Designing a minibinder against a MobA-like NTP transferase domain

The target is a MobA-like NTP transferase domain-containing protein from Pseudomonadota, possibly a single domain of the full protein.

Target sequence: MNTAAPPQPLRTGVLILAAGAGRRMGGRAKCLLEVQGQSLLERLVRSVRSVGLHTPVLVLGHHSAQIQAHLAQWPAHLVPRQVVNPEPEDDPASSLHLGLHALDDDVQAVMVLLADQALIDAADIGAVLDAFQRRPPGCRVLMPMVNGVPGHPVVFDASVRANLLAAPGTSLRQWRAAHRQATLPWVVDNPHYTRDLDTPDDLDALARDTGWVCRWPESTTGVNTDPGSG

The starting binder is a helical protein of 87 residues: MELSEEDEEIYEKVLEELKEKVDEFLKELGKNPDFDIDDFFAILWEISQEIVELVDENELSEDSEYQLKVELSRYLEERFEKLLKKQ

A model of the two together, with the target as the first chain:
Amino acid sequence: MNTAAPPQPLRTGVLILAAGAGRRMGGRAKCLLEVQGQSLLERLVRSVRSVGLHTPVLVLGHHSAQIQAHLAQWPAHLVPRQVVNPEPEDDPASSLHLGLHALDDDVQAVMVLLADQALIDAADIGAVLDAFQRRPPGCRVLMPMVNGVPGHPVVFDASVRANLLAAPGTSLRQWRAAHRQATLPWVVDNPHYTRDLDTPDDLDALARDTGWVCRWPESTTGVNTDPGSG
Amino acid sequence: MELSEEDEEIYEKVLEELKEKVDEFLKELGKNPDFDIDDFFAILWEISQEIVELVDENELSEDSEYQLKVELSRYLEERFEKLLKKQ
């Protein structure tokens, strides 16, 4: 049953969730950590673009002003569309919901990326997308699984987007729990999909494992951040 | 994983049943000289459906369901790769 050609690429909308407070990283905007002189956010956006995906929707929250100031320095063609969640802590699903609303109505699939996954690269994104495009009929969500832990990026079809938009208090995790036979759990031995930057120990491990020079940017606002506390 | 001794026995019985199903799928697949990665995803999907059904039938926990998904996916991947090498 080998049909030689892969399926036509799906029109995939991309969400990058970057609304978090960074509480265990000293209240820092984690996606602004610089690795080899480039922010994690810029690295991620460039990875999305290099696999041929559409310009992402970036969902901001706690650090929106600082992140927007950073984006203002980018080449205009690279700057993602931005949505600011004014209350990112009131409803854990609210950032996802805002991002879903901002995507074009005609996307056939949605890819959700987390801005604090420092090791995600173009090959990682492409592999998840390829796996989703090859999914069996009836599969609505593809999710990488590493050592029993669900990871990101996660890709789901337009019907799941419609379901989530109709139930804005429902997280993707809650949706999956209610629809256990709709998800293809893609077990892979690639820690990039589950490794996030949450604590100073994570940063130390990142630098040790990669050999990267990692540096926090100097805050351009300075008002609500304390770079020396953490 | 914190399972009672009885739950561990049920888990292992379900795991072995699922491994047998994987072996059956791969035996049938091996008769096709042109199989590829699409067949891997098709089998993975079938096994993941069986896992949910057996978890419900045997009243296994959510943690057991996730563990079964992990173990069966790795079991399938290892054997699928061996089958590909023979191609």
């Amino acid at each position: 049953m080998n049909t030689a050609a892969p399926p036509q690429p799906l029109r995939t909308g991309v969400l990058i969730l970057a609304a978090g407070a960074g509480r265990r990283m000293g209240g820092r905007a984690k996606c602004l950590l610089e690795v080899q002189g480039q922010s994690l956010l810029e690295r991620l956006v460039r990875s999305v673009r290099s696999v041929g995906l559409h310009t992402p929707v970036l969902v901001l929250g706690h650090h929106s002003a600082q992140i927007q100031a950073h984006l203002a320095q980018w080449p205009a063609h690279l700057v993602p569309r931005q949505v600011v969640n004014p209350e990112p802590e009131d409803d854990p699903a609210s950032s996802l919901h805002l991002g879903l609303h901002a995507l074009d109505d005609d996307v056939q699939a949605v890819m959700v990326l987390l801005a604090d996954q420092a090791l995600i690269d173009a090959a990682d994104i492409g592999a998840v997308l390829d796996a989703f495009q090859r999914r069996p009929p009836g599969c609505r969500v593809l999710m990488p699984m590493v050592n029993g832990v669900p990871g990101h990026p996660v890709v789901f079809d337009a019907s799941v987007r419609a379901n989530l938009l109709a139930a804005p208090g429902t997280s993707l995790r809650q949706w999956r729990a209610a629809h256990r036979q709709a998800t293809l759990p893609w077990v892979v031995d690639n820690p990039h999909y589950t490794r996030d930057l949450d604590t100073p120990d994570d940063l130390d491990a990142l630098a040790r494992d990669t050999g990267w020079v990692c540096r926090w940017p100097e805050s351009t606002t300075g008002v609500n951040t304390d770079p020396g506390s953490g | 994983m914190e399972l009672s001794e009885e739950d561990e026995e049920i888990y292992e019985k379900v795991l072995e049943e699922l491994k047998e199903k994987v072996d059956e799928f791969l035996k049938e697949l091996g008769k096709n000289p042109d199989f590829d990665i699409d067949d891997f995803f098709a089998i993975l999907w079938e096994i993941s459906q069986e896992i949910v059904e057996l978890v419900d039938e045997n009243e296994l926990s959510e943690d057991s369901e996730y563990q079964l998904k992990v173990e069966l996916s790795r079991y399938l991947e290892e054997r699928f790769e061996k089958l590909l090498k023979k191609q």

The site lies in the target's C-terminal half, spanning Ala131 to Pro150 and parts of the stretch from Arg173 to Asp189, where helices, strands and loops meet. All structures and binding effects here are model predictions, and experiments might show otherwise. Each mutant is compared with the reference, the best design up to that point.

1. E65K and K69R put a positive charge in place of a negative one and exchange one base for another in binder helix 3. The starting design has no reliable placement on the target, so neither old residue has known partners. The mutant scores below the reference and is dropped. It does not dock convincingly either, leaving no contacts to explain the difference.

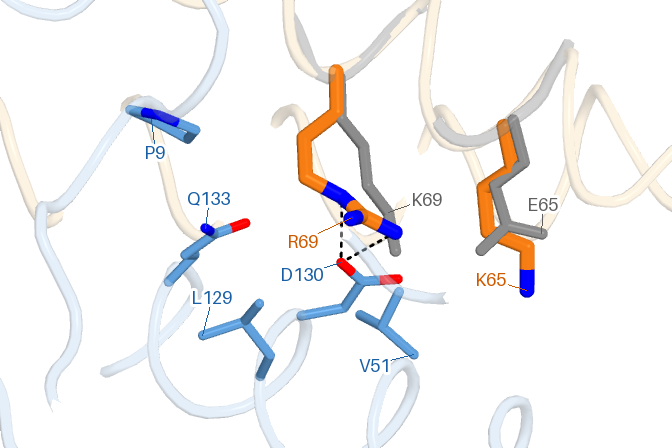
E65K and K69R, with the old binder overlaid on the new pose near target Pro9, Val51, Leu129, Asp130 and Gln133; old side chains are gray, new ones orange and target residues blue. Only one of the repeated predictions is pictured each time, with dashes for its possible hydrogen bonds; the text goes by what most predictions agree on, which may be fewer bonds.

2. Q49A trims a glutamine in binder helix 2, also without assignable partners, to a methyl group. Predicted binding is weaker, and Gln49 stays. The binding mode is still uncertain, so the cause is unclear.

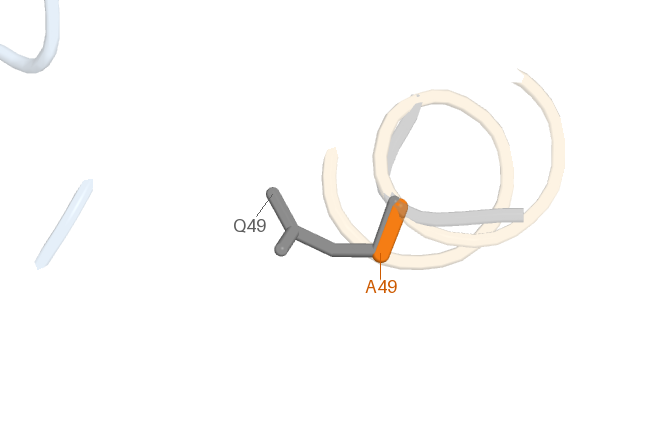
Q49A, with the old binder overlaid on the new pose and no target residue near enough to draw.

3. D36G, D56N and R74N remove charges from a binder loop, helix 2 and helix 3, respectively, none with established contacts. Predicted affinity falls, and the starting design remains the reference. Again there is no trustworthy pose to interpret.

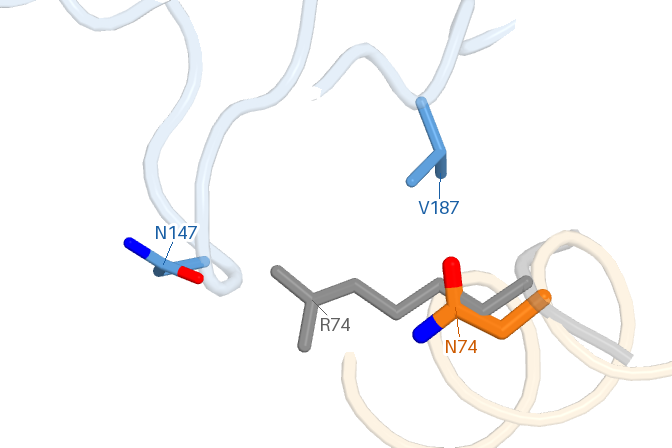
R74N, shown with target Asn147 and Val187.

4. F41Y, W45F and E53K all lie in helix 2 of this still unplaced binder, adding a hydroxyl, shrinking an aromatic ring system and reversing a charge. The mutant scores above the reference and replaces it. A defined interface now appears: binder Tyr41 rests against target Ala131 and Arg134, while Phe45 nestles among target Pro136, Gly138, Cys139 and Leu184. Lys53 finds no lasting partner. A phenyl ring may fit this largely nonpolar patch better than the bulkier indole, though the three substitutions cannot be separated.

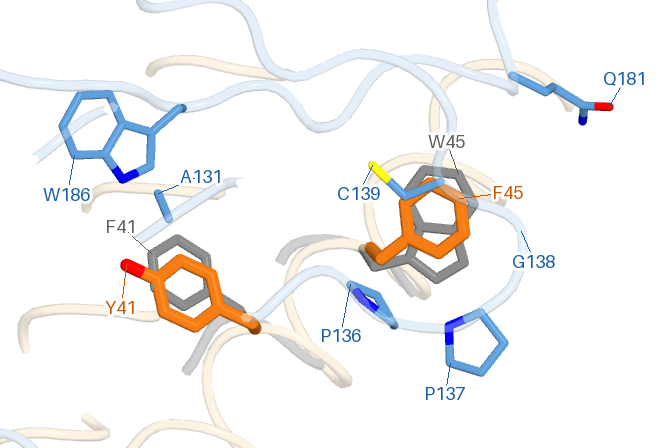
W45F and F41Y, shown with target Ala131, Pro136, Pro137, Gly138, Cys139, Gln181 and Trp186.

5. I37L and Y41F change neighboring turns of binder helix 2, where Ile37 touches target Arg134 and Tyr41 touches Ala131 and Arg134. The pair is predicted to stabilize the complex and is carried forward. Leu37 keeps its predecessor's contact, and the restored Phe41 also reaches target Trp186. Elsewhere, binder Ser48 loses its packing against target Pro185, as does Tyr66 against Pro150. Removing the hydroxyl plausibly lets the ring settle into nonpolar surroundings, although Leu37 may contribute.

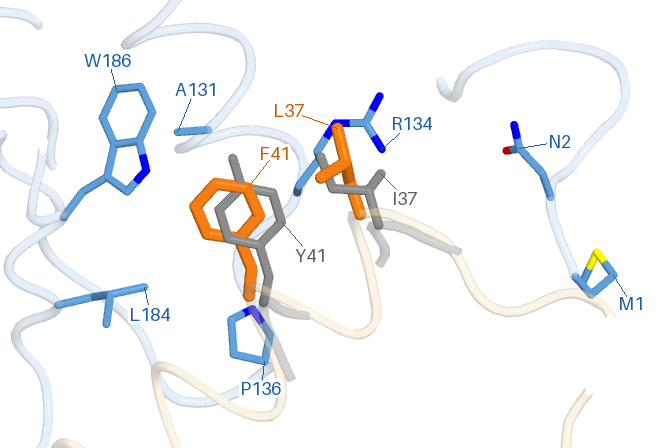
Y41F and I37L, shown with target Ala131, Arg134, Pro136, Leu184 and Trp186.

6. L44F, F45R and Q49T come next, all in binder helix 2. Leu44 lies against target Leu184; Phe45 against Pro136, Gly138, Cys139, Gln181 and Leu184; and Gln49 only grazes Gln181. Predicted binding is much weaker, so the reference stands. The mutant no longer has a reliable pose. Placing a charged arginine in the nonpolar patch is a likely cause, but a larger residue at 44 could also crowd the interface.

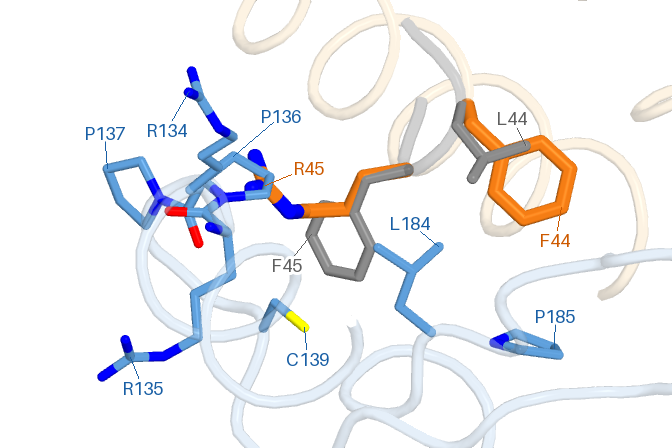
F45R and L44F, superposed on the reference pose beside target Arg134, Pro136, Cys139, Leu184 and Pro185.

7. Q49N shortens the binder side chain that brushes target Gln181, and L84A trims a helix 3 leucine with no persistent target contact. Predicted affinity rises, and both are kept. Asn49 now sits more fully against Gln181, while Ala84 remains uninvolved. The shorter amide may fit the gap better, though an indirect effect of Ala84 is possible.

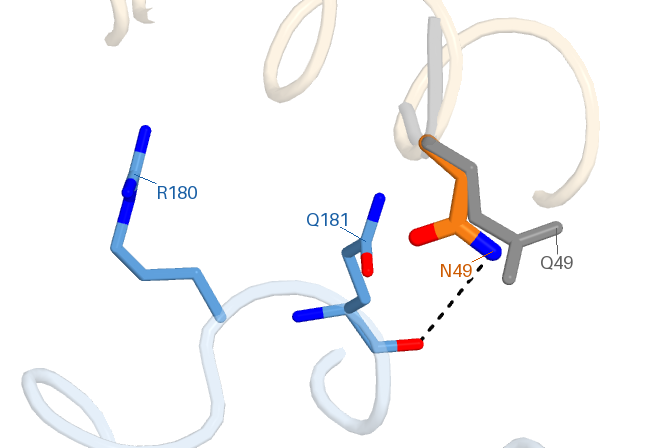
Q49N, shown with target Arg180 and Gln181.

8. F41M, N49Q and V70S alter both contacting helices of the binder. Phe41 touches target Ala131, Arg134 and Trp186, Asn49 touches Gln181, and Val70 skims Met145, Gly148 and Val187. The mutant scores far below the reference and is discarded. Met41 retains only Trp186, and Gln49 still meets Gln181. Ser70 hydrogen-bonds to the backbone of target Gly148, and binder Glu65 and Tyr66 pick up target Arg180 and Pro150, respectively. These gains apparently cannot offset the cost, which may come mainly from losing the flat ring at 41.

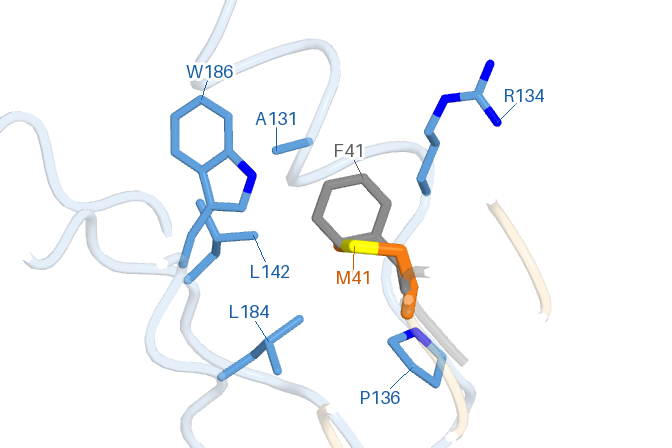
F41M, shown with target Ala131, Arg134, Pro136, Leu142, Leu184 and Trp186.

9. N49S, V52L and Y66R replace binder Asn49, which lies against target Gln181; Val52, against Arg180 and Gln181; and Tyr66, against Met145. The combination is predicted to destabilize the complex severely and is not kept. No dependable binding mode remains. Leucine could be too large at 52, or arginine a poor partner for methionine, but no single culprit can be identified.

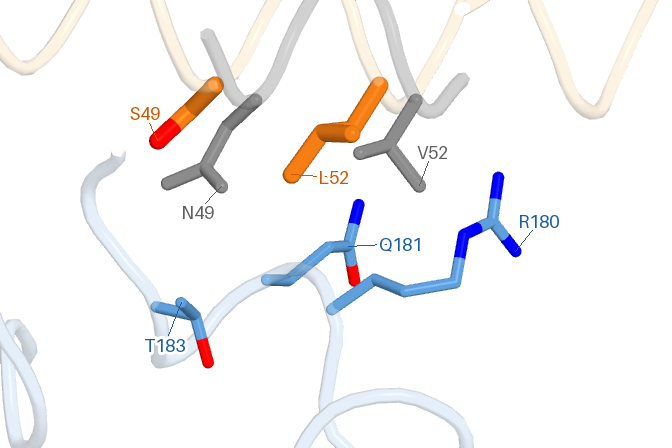
N49S and V52L, superposed on the reference pose beside target Arg180, Gln181 and Thr183.

10. F41W, on its own, enlarges the binder ring that contacts target Ala131, Arg134 and Trp186. Predicted affinity falls sharply, and Phe41 stays. Trp41 keeps those partners and adds target Leu184, so the contacts alone do not explain the loss. The indole may be accommodated only with strain. Together with the tyrosine and methionine mutants, this suggests a space best matched by a plain phenyl ring.

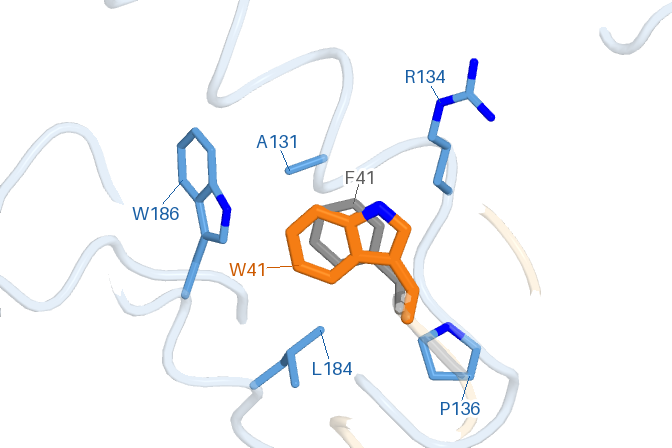
F41W, shown with target Ala131, Arg134, Pro136, Leu184 and Trp186.

11. E20P introduces proline into binder helix 1, replacing a glutamate with no regular target partner. Predicted binding is stronger, and this becomes the reference. Pro20 makes no steady contact either, but binder Tyr66 regains target Pro150. Proline usually bends or interrupts a helix and might shift how the bundle sits, although the contacts offer no direct explanation.

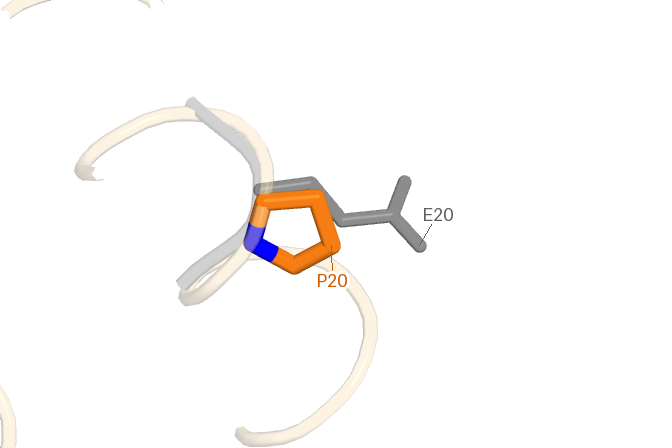
E20P, with no target residue close enough to appear.

12. D38N, E46K and S48N all fall in binder helix 2. Asp38 forms a salt bridge with target Arg134, Glu46 has no stable partner, and Ser48 lightly touches target Thr183, Leu184 and Pro185. The mutant scores above the reference, and all three are carried forward. Asn38 trades the salt bridge for a hydrogen bond and packing with Arg134. Asn48 hydrogen-bonds to the Thr183 backbone and leans on Leu184, while Lys46 makes no consistent contact. The longer reach of asparagine to the target strand is a plausible source of the gain, though it is not tested alone.

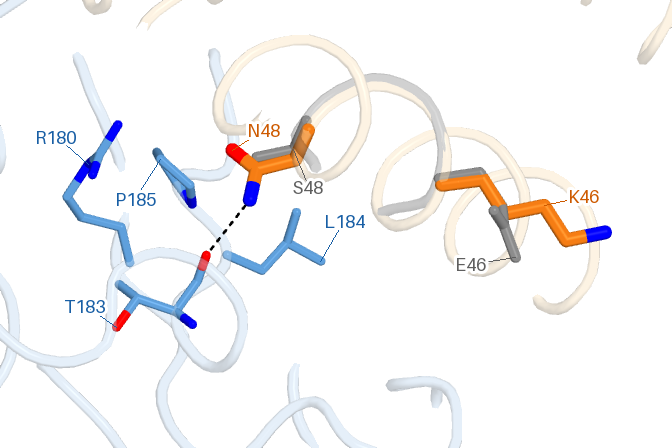
S48N and E46K, shown with target Arg180, Thr183, Leu184 and Pro185.

13. Y11F in binder helix 1 and Q67G in helix 3 replace residues that make no sustained contact with the target. Predicted affinity is essentially unchanged, and the reference is retained. Neither new residue engages the target, which fits the lack of effect.

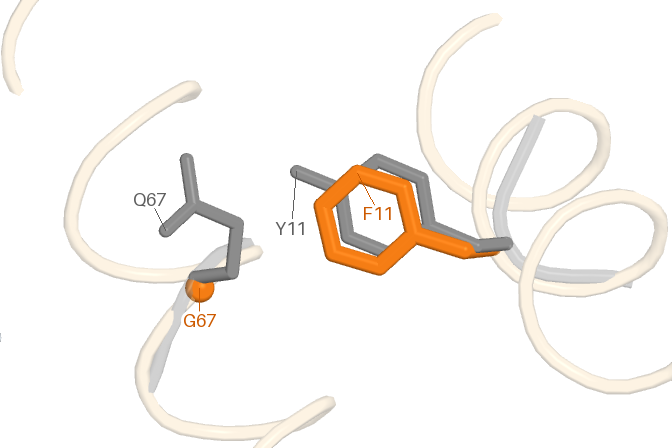
Y11F and Q67G, with no target residue within drawing distance.

14. F45M and E65R change binder Phe45, now surrounded by target Pro136, Gly138, Cys139, Gln181, Ala182 and Leu184, and Glu65, which forms a salt bridge with target Arg180. Predicted binding is far weaker, and both are rejected. The binder's placement becomes uncertain. Flexible methionine may fill the ring's space poorly, and Arg65 would be expected to repel Arg180; either or both could be responsible.

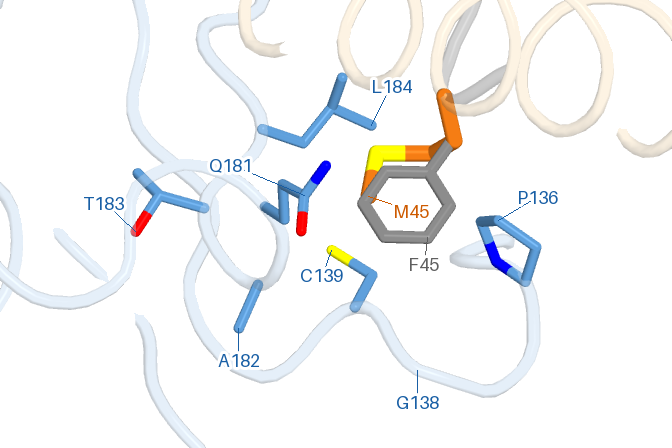
F45M, superposed on the reference pose among target Pro136, Gly138, Cys139, Gln181, Ala182, Thr183 and Leu184.

15. N32D and L60M in the binder's loops, with F40Y in helix 2, change residues without lasting target partners. The mutant scores about level with the reference, which stays in place. The new side chains also remain out of steady contact. Binder Leu44 gains target Trp186, with no evident benefit.

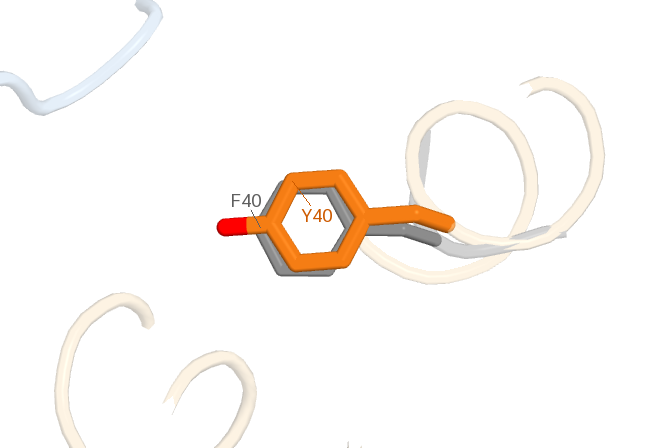
F40Y, with no target residue near enough to show.

The best design is mutant 12, which carries E20P, I37L, D38N, W45F, E46K, S48N, Q49N, E53K and L84A. It scores far above the start, and its interface is predicted with confidence.

Final sequence: MELSEEDEEIYEKVLEELKPKVDEFLKELGKNPDFDLNDFFAILFKINNEIVKLVDENELSEDSEYQLKVELSRYLEERFEKLAKKQ

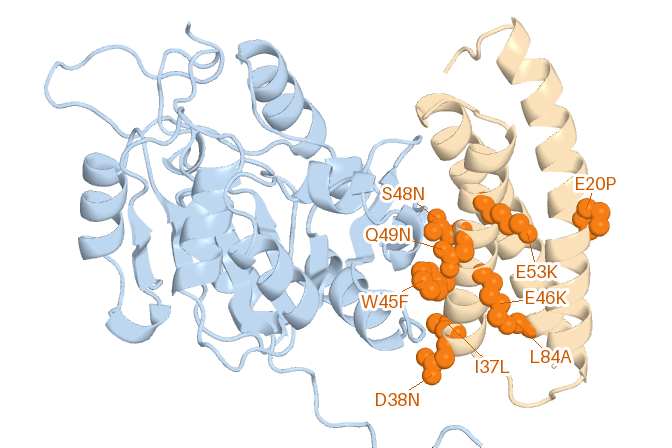
The final complex, with the target pale blue, the binder pale orange and side chains that differ from the start as orange spheres.

Against this target, the predictions favor a helix presenting two phenylalanines. Binder Phe41 lies against target Ala131, Arg134 and Trp186, and Phe45 covers the patch formed by Pro136, Gly138, Cys139 and Gln181, Ala182 and Leu184. Binder Leu37 and Leu44 flank them with aliphatic packing on target Arg134 and Leu184, respectively.

Around that core, the favored design uses short neutral amides: Asn38 for target Arg134, Asn48 for the Thr183 backbone and Asn49 for Gln181. Target Arg180 is met by compact Val52 and by the acids Asp56 and Glu65. Binder helix 3 extends the surface, with Tyr66 on target Met145 and Pro150, Lys69 on Pro185, and Ser73 on Val187.

The clearest thing to avoid is tryptophan at binder position 41, which lowers predicted affinity by itself. Methionine at 41 or 45, arginine at 45, 65 or 66, and larger side chains at 44 or 52 also look unfavorable, though that evidence comes only from combined substitutions.